The surface this nanobody covers is a short helix and the loops beside it, a mostly hydrophobic patch with a few polar and charged side chains. It belongs to a protein annotated as Molybdopterin, from an Erysipelotrichaceae bacterium. All structures here are modelled and all outcomes predicted, with nothing measured.

Target: MNKQVICIVCPKGCKVTVSKQDGVYTTTGNACIRGNVYGIQEATEPKRVLTTTVKINGASIPRCPVVSSAPILKDDLFKVISLLEAVELTAPVHINQVICANVLGSGIDMIAAKTMEKKHDL

Starting nanobody: EVQLVESGGGVVQPGGSLRLSCVASRIKIKKMILAWYRQTPGNQRDWLATITSNDPPFYADSVKGRFTVSRDNAKNTVYLQMNSLRPEDTALYYCRDEIRNYWGQGTLVTVSS

Numbering runs sequentially along each chain, without an antibody scheme. At the start, binder Ile33, Thr52 and Phe58 rest on the target helix, around Lys79, Ser82, Leu83 and Ala86. Binder Trp47 meets target Lys79 and Leu104, binder Ile99 meets target Val87, and binder Arg96 hydrogen-bonds to the backbone of target Ala101 and Asn102. Every swap is in the binder, and each mutant is compared with the current lead, initially this design.

## Positions 33 and 58

Q: What do I33W and F58L do together?

A: Predicted affinity decreases sharply. In the lead, Ile33 (CDR1) and Phe58 (CDR2) both press on target Leu83, and the mutant finds no reliable pose. Tryptophan may crowd the helix, or leucine may cover too little of it.

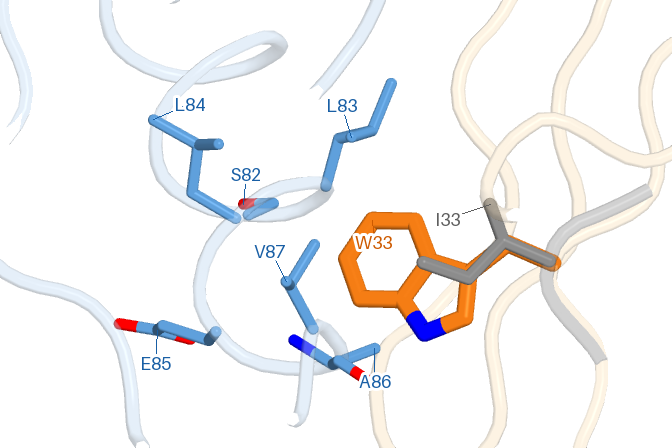
I33W overlaid on the lead's pose near target Leu83 and Ala86, with the old side chain gray, the new one orange and target residues blue. The close-ups each come from a single predicted structure, whose polar contacts are dashed; the description keeps to bonds found in a majority of the models.

## Position 98

Q: How does E98M fare?

A: It is far less likely to bind, by the model. Glu98 in CDR3 only grazes target Leu83, Cys100 and Leu104. Methionine might seem suited to such greasy neighbours, yet the placement becomes uncertain, which these light contacts do not explain.

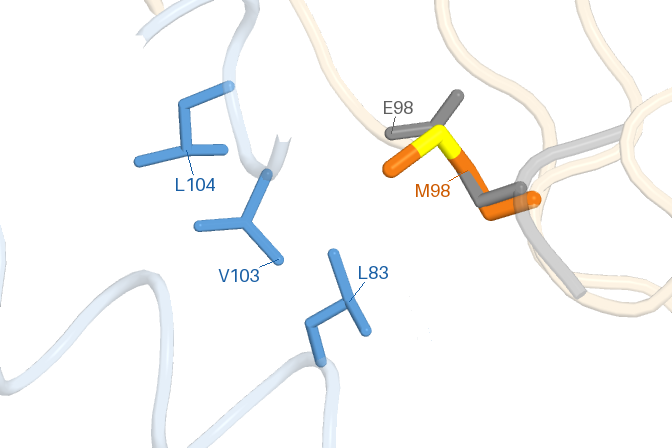
E98M overlaid on the lead's pose beside target Leu83, Val103 and Leu104.

## Positions 58 and 59

Q: What follows from F58W with Y59H?

A: The modelled interaction gets much weaker. Phe58 lies against target Lys79, Ser82 and Leu83, while Tyr59 brushes Lys79. No dependable pose remains. The larger ring may fit poorly, though either swap could be responsible.

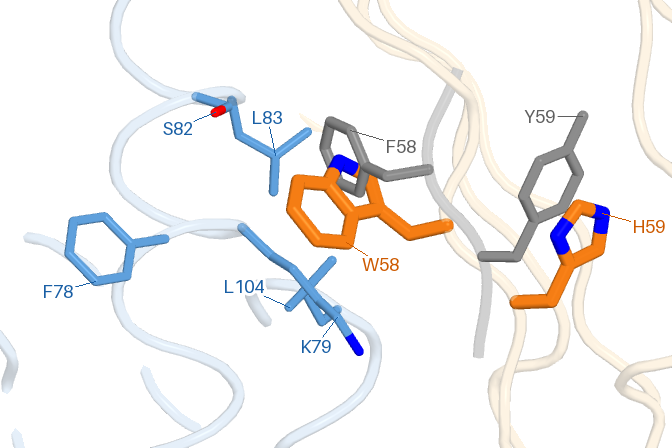
F58W and Y59H near target Lys79, Ser82 and Leu83.

## Positions 52 to 54

Q: What happens with T52F, S53W and N54K?

A: This mutant underperforms badly in silico. In the lead's CDR2, Thr52 rests on target Ala86, Ser53 skims it, and Asn54 just reaches target Glu85. The model cannot place the mutant confidently, perhaps because two aromatic rings overfill the space.

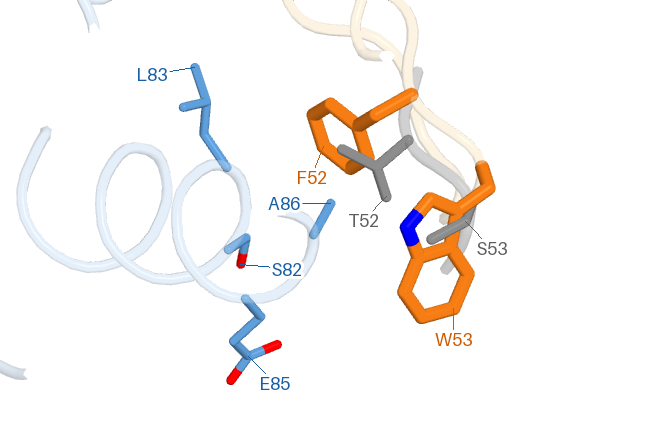
T52F and S53W beside target Glu85 and Ala86.

## Position 54

Q: And N54S alone?

A: It is predicted to impair binding. Asn54 has only a faint contact with target Glu85, but with serine the pose is uncertain. The shorter side chain may fall short of the carboxylate.

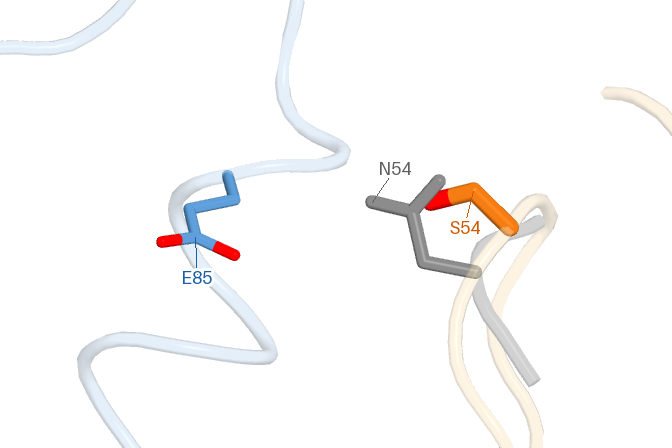
N54S beside target Glu85.

## Position 33

Q: What does I33L change?

A: Predicted affinity decreases. Ile33 sits against target Leu83 and Ala86, and leucine yields no trustworthy pose. The two side chains are the same size, so shape probably matters here.

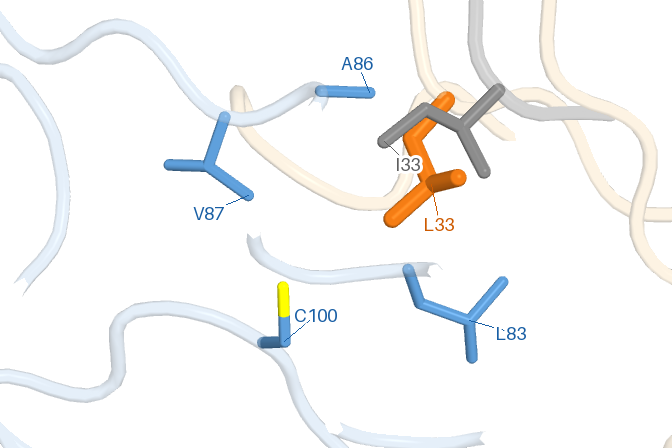
I33L near target Leu83, Ala86 and Val87.

## Position 50

Q: How does the model treat T50E?

A: The modelled interaction weakens greatly. Thr50 in CDR2 lightly touches target Leu104, and glutamate leaves the pose unresolved. Burying a charge beside leucine is a plausible cost.

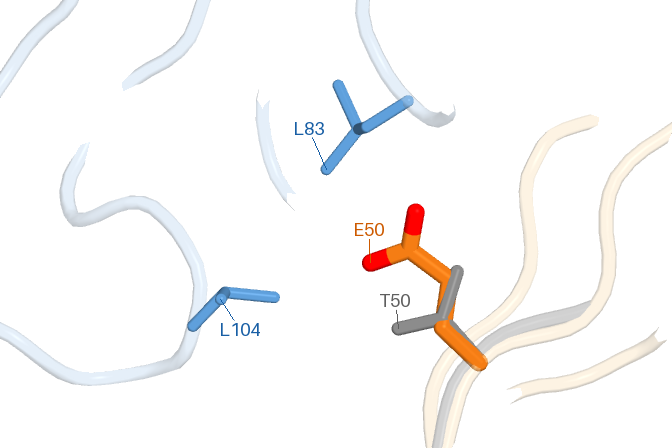
T50E overlaid on the lead's pose near target Leu83 and Leu104.

## Position 99

Q: What comes of I99V?

A: It outperforms in silico and becomes the current lead. Binder Ile99 in CDR3 presses on target Val87, whereas valine lightly touches target Val87, Ile99 and Cys100. Losing one carbon may let the loop settle more easily while staying hydrophobic.

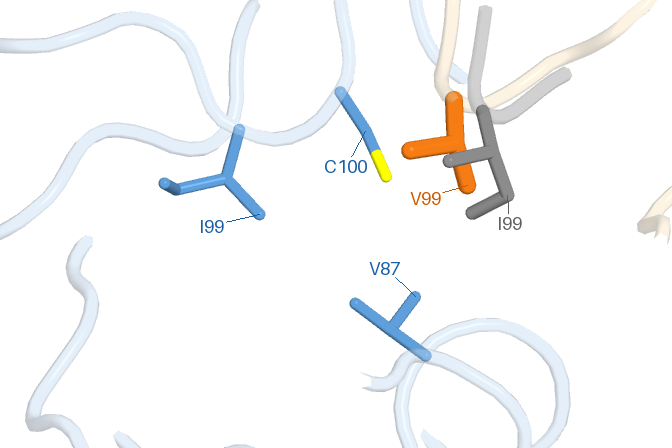
Binder I99V beside target Val87, Ile99 and Cys100.

## Position 98 again

Q: What is the effect of E98T?

A: Predicted affinity decreases steeply. Glu98 now grazes target Cys100 and Ala101, and threonine gives no convincing pose. Since methionine also fares poorly, glutamate may support the shape of CDR3, though the contacts cannot show this.

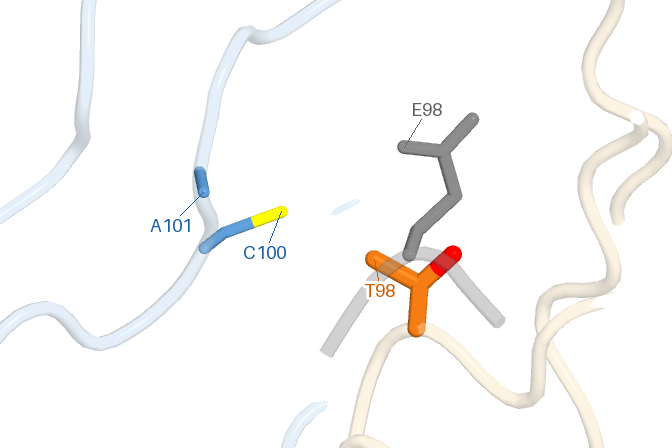
E98T near target Cys100 and Ala101.

## Positions 55 and 56

Q: What do D55G and P56N bring?

A: The mutant is more likely to bind, by the model, and takes over as the current lead. Neither original CDR2 residue has a lasting target contact. Gly55 has none either, and Asn56 only brushes target Ser82.

Most changes occur elsewhere. Binder Tyr37 gains a hydrogen bond to target Asn102, binder Trp47 trades target Lys79 for Gly105, and binder Phe58 reaches target Leu104. Binder Ile33 leaves target Leu83, and binder Arg96 loses its bond to the target's Asn102 backbone. A more flexible CDR2 turn may allow this reseating, but neither swap can be credited alone.

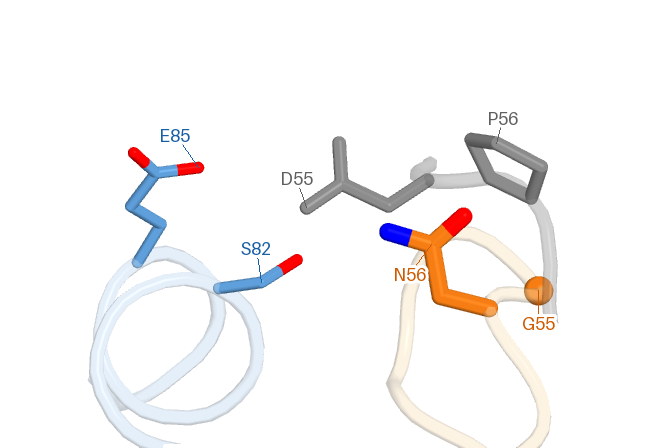
P56N and D55G near target Ser82 and Glu85.

## Positions 58, 96 and 98

Q: Where do F58Y, R96Y and E98M take the design?

A: They are predicted to impair binding severely. In the lead, Phe58 covers target Lys79, Leu83 and Leu104, Arg96 bonds to the target's Ala101 backbone, and Glu98 skims the same loop. The mutant has no settled pose. Losing arginine's hydrogen bond may hurt, but E98M is already unfavorable alone.

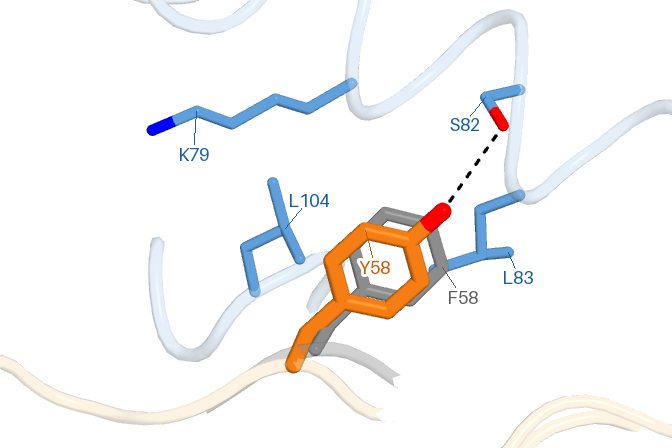
F58Y near target Lys79, Leu83 and Leu104.

## Positions 33, 58 and 98

Q: How do I33L, F58V and E98D combine?

A: The modelled interaction gets far weaker. The swaps alter Ile33, now against target Ala86 and Val87, and shorten both the helix-facing Phe58 and the lightly touching Glu98. No reliable pose emerges. Each swap resembles or repeats an earlier unfavorable one, so the cause cannot be singled out.

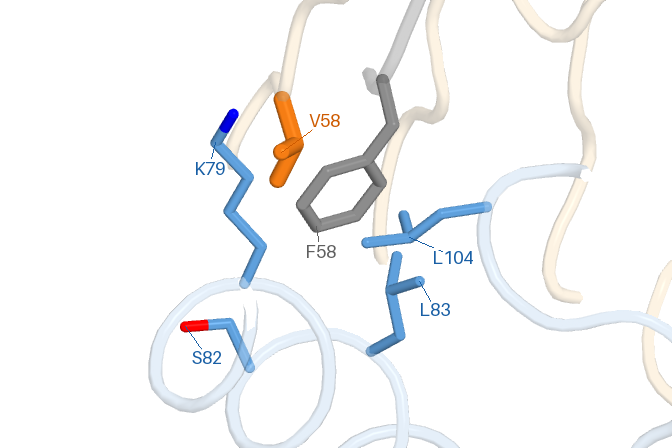
F58V near target Lys79, Leu83 and Leu104.

## Positions 33, 53 and 57

Q: What results from I33A, S53K and P57I?

A: Predicted affinity increases, making this the current lead. The pose shifts. Ala33 sits on target Leu83, where isoleucine met Ala86 and Val87. Lys53 lies against target Ala86, which serine only skimmed. Position 57 makes no steady contact before or after.

In the framework, binder Tyr37 gives up its bond to target Asn102, settles on target Leu104 and Gly105, and hydrogen-bonds to the Gly105 backbone. Binder Trp47 leaves target Gly105, and binder Thr52 leaves target Ala86. Small alanine may make room for the shift, although the three swaps are not tested separately.

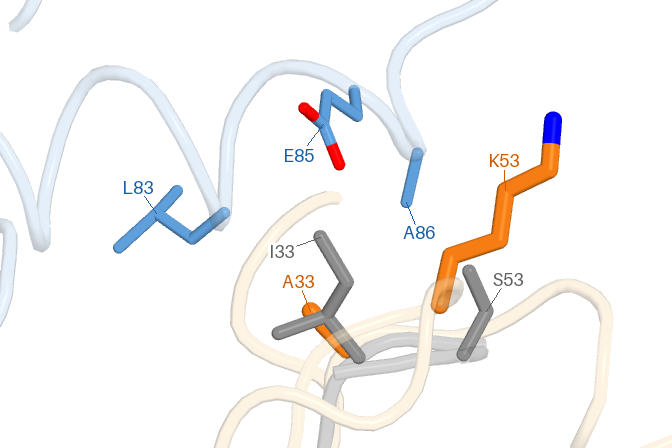
I33A and S53K near target Leu83, Glu85 and Ala86, with the old binder overlaid on the new pose.

## Positions 30, 34 and 52

Q: What about K30R, L34M and T52V?

A: Predicted affinity is about the same, and the current lead stays. CDR1 positions 30 and 34 make no lasting target contact in either form. Val52 keeps threonine's contact with target Ser82 and adds Leu83. However, binder Lys53 comes off target Ala86, and binder Asn54 loses the lead's hydrogen bond to target Glu85, so gains and losses may cancel.

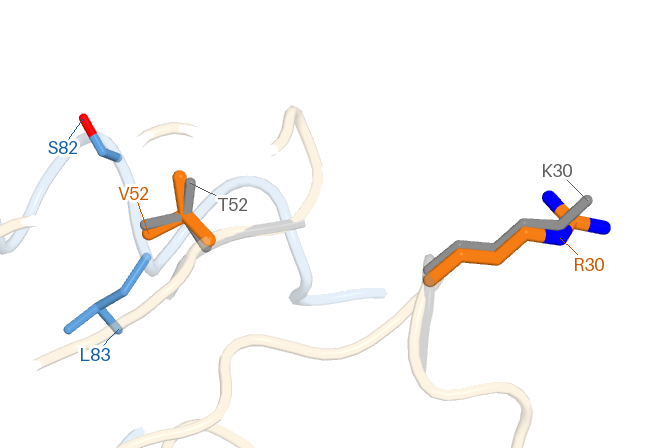
T52V and K30R, with target Ser82 and Leu83.

## Positions 33 and 59

Q: How does A33M perform with Y59E?

A: The mutant is much less likely to bind, by the model. In the lead, Ala33 rests on target Leu83 and Tyr59 brushes target Lys79. Glutamate could in principle pair with that lysine, but the pose becomes uncertain. Methionine may crowd the helix, though Y59E could also contribute.

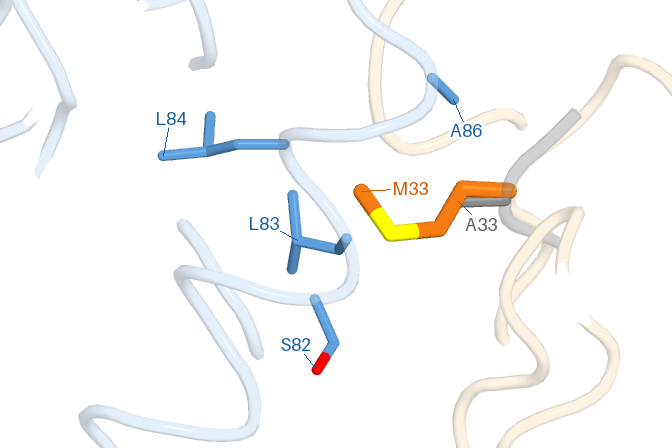
A33M overlaid on the lead's pose near target Leu83 and Ala86.

## Position 52

Q: What does T52V do by itself?

A: The modelled interaction is essentially unchanged, so the swap is not kept. Valine again adds target Leu83 to the Ser82 contact, and binder Asn54 again loses its bond to target Glu85. Extra hydrophobic contact appears to offset a lost polar one.

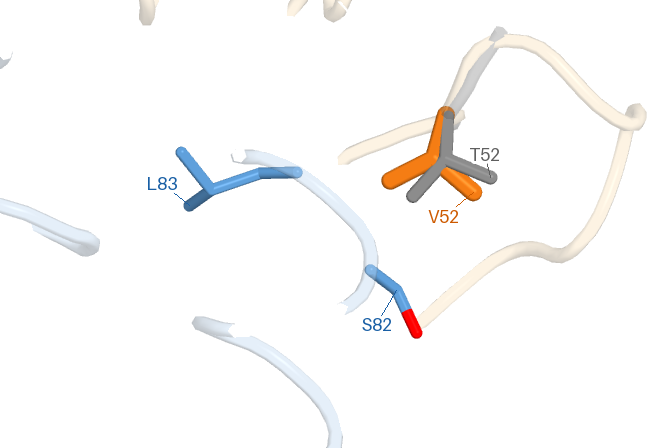
T52V beside target Ser82 and Leu83.

## What the predictions favor

The best design overall carries I33A, S53K, D55G, P56N, P57I and I99V. It far outperforms the start in silico, with a confidently modelled interface.

Final nanobody: EVQLVESGGGVVQPGGSLRLSCVASRIKIKKMALAWYRQTPGNQRDWLATITKNGNIFYADSVKGRFTVSRDNAKNTVYLQMNSLRPEDTALYYCRDEVRNYWGQGTLVTVSS

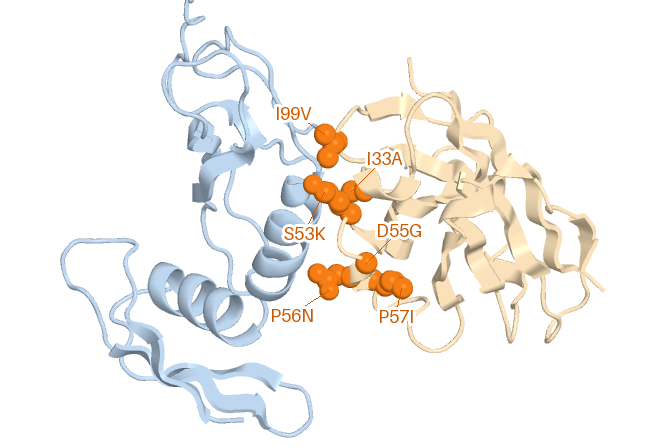
The final complex, with the target pale blue, the binder pale orange and side chains that differ from the start as orange spheres.

Along the target helix, the predictions favor binder Phe58 against Phe78, Lys79 and Ser82, and a small Ala33 against Leu83. Binder position 52 accepts threonine or valine beside target Ser82. Binder Lys53 covers target Ala86, and binder Asn54 hydrogen-bonds to target Glu85.

On the target loops, they favor aromatic binder Tyr37 and Trp47 over Leu104, with the tyrosine bonding to the Gly105 backbone. Binder Arg96 donates hydrogen bonds to the backbone of target Ala101 and Asn102, and compact binder Val99 fits against target Ala86, Val87 and Cys100. The binder's CDR2 turn does better in the model with Gly55 and Asn56.

The predictions argue against glutamate at binder position 50, serine at 54, leucine at 33, and replacing Glu98. Bulky residues at 33 or 52 and any replacement of Phe58 also look risky, though that evidence comes only from combined swaps.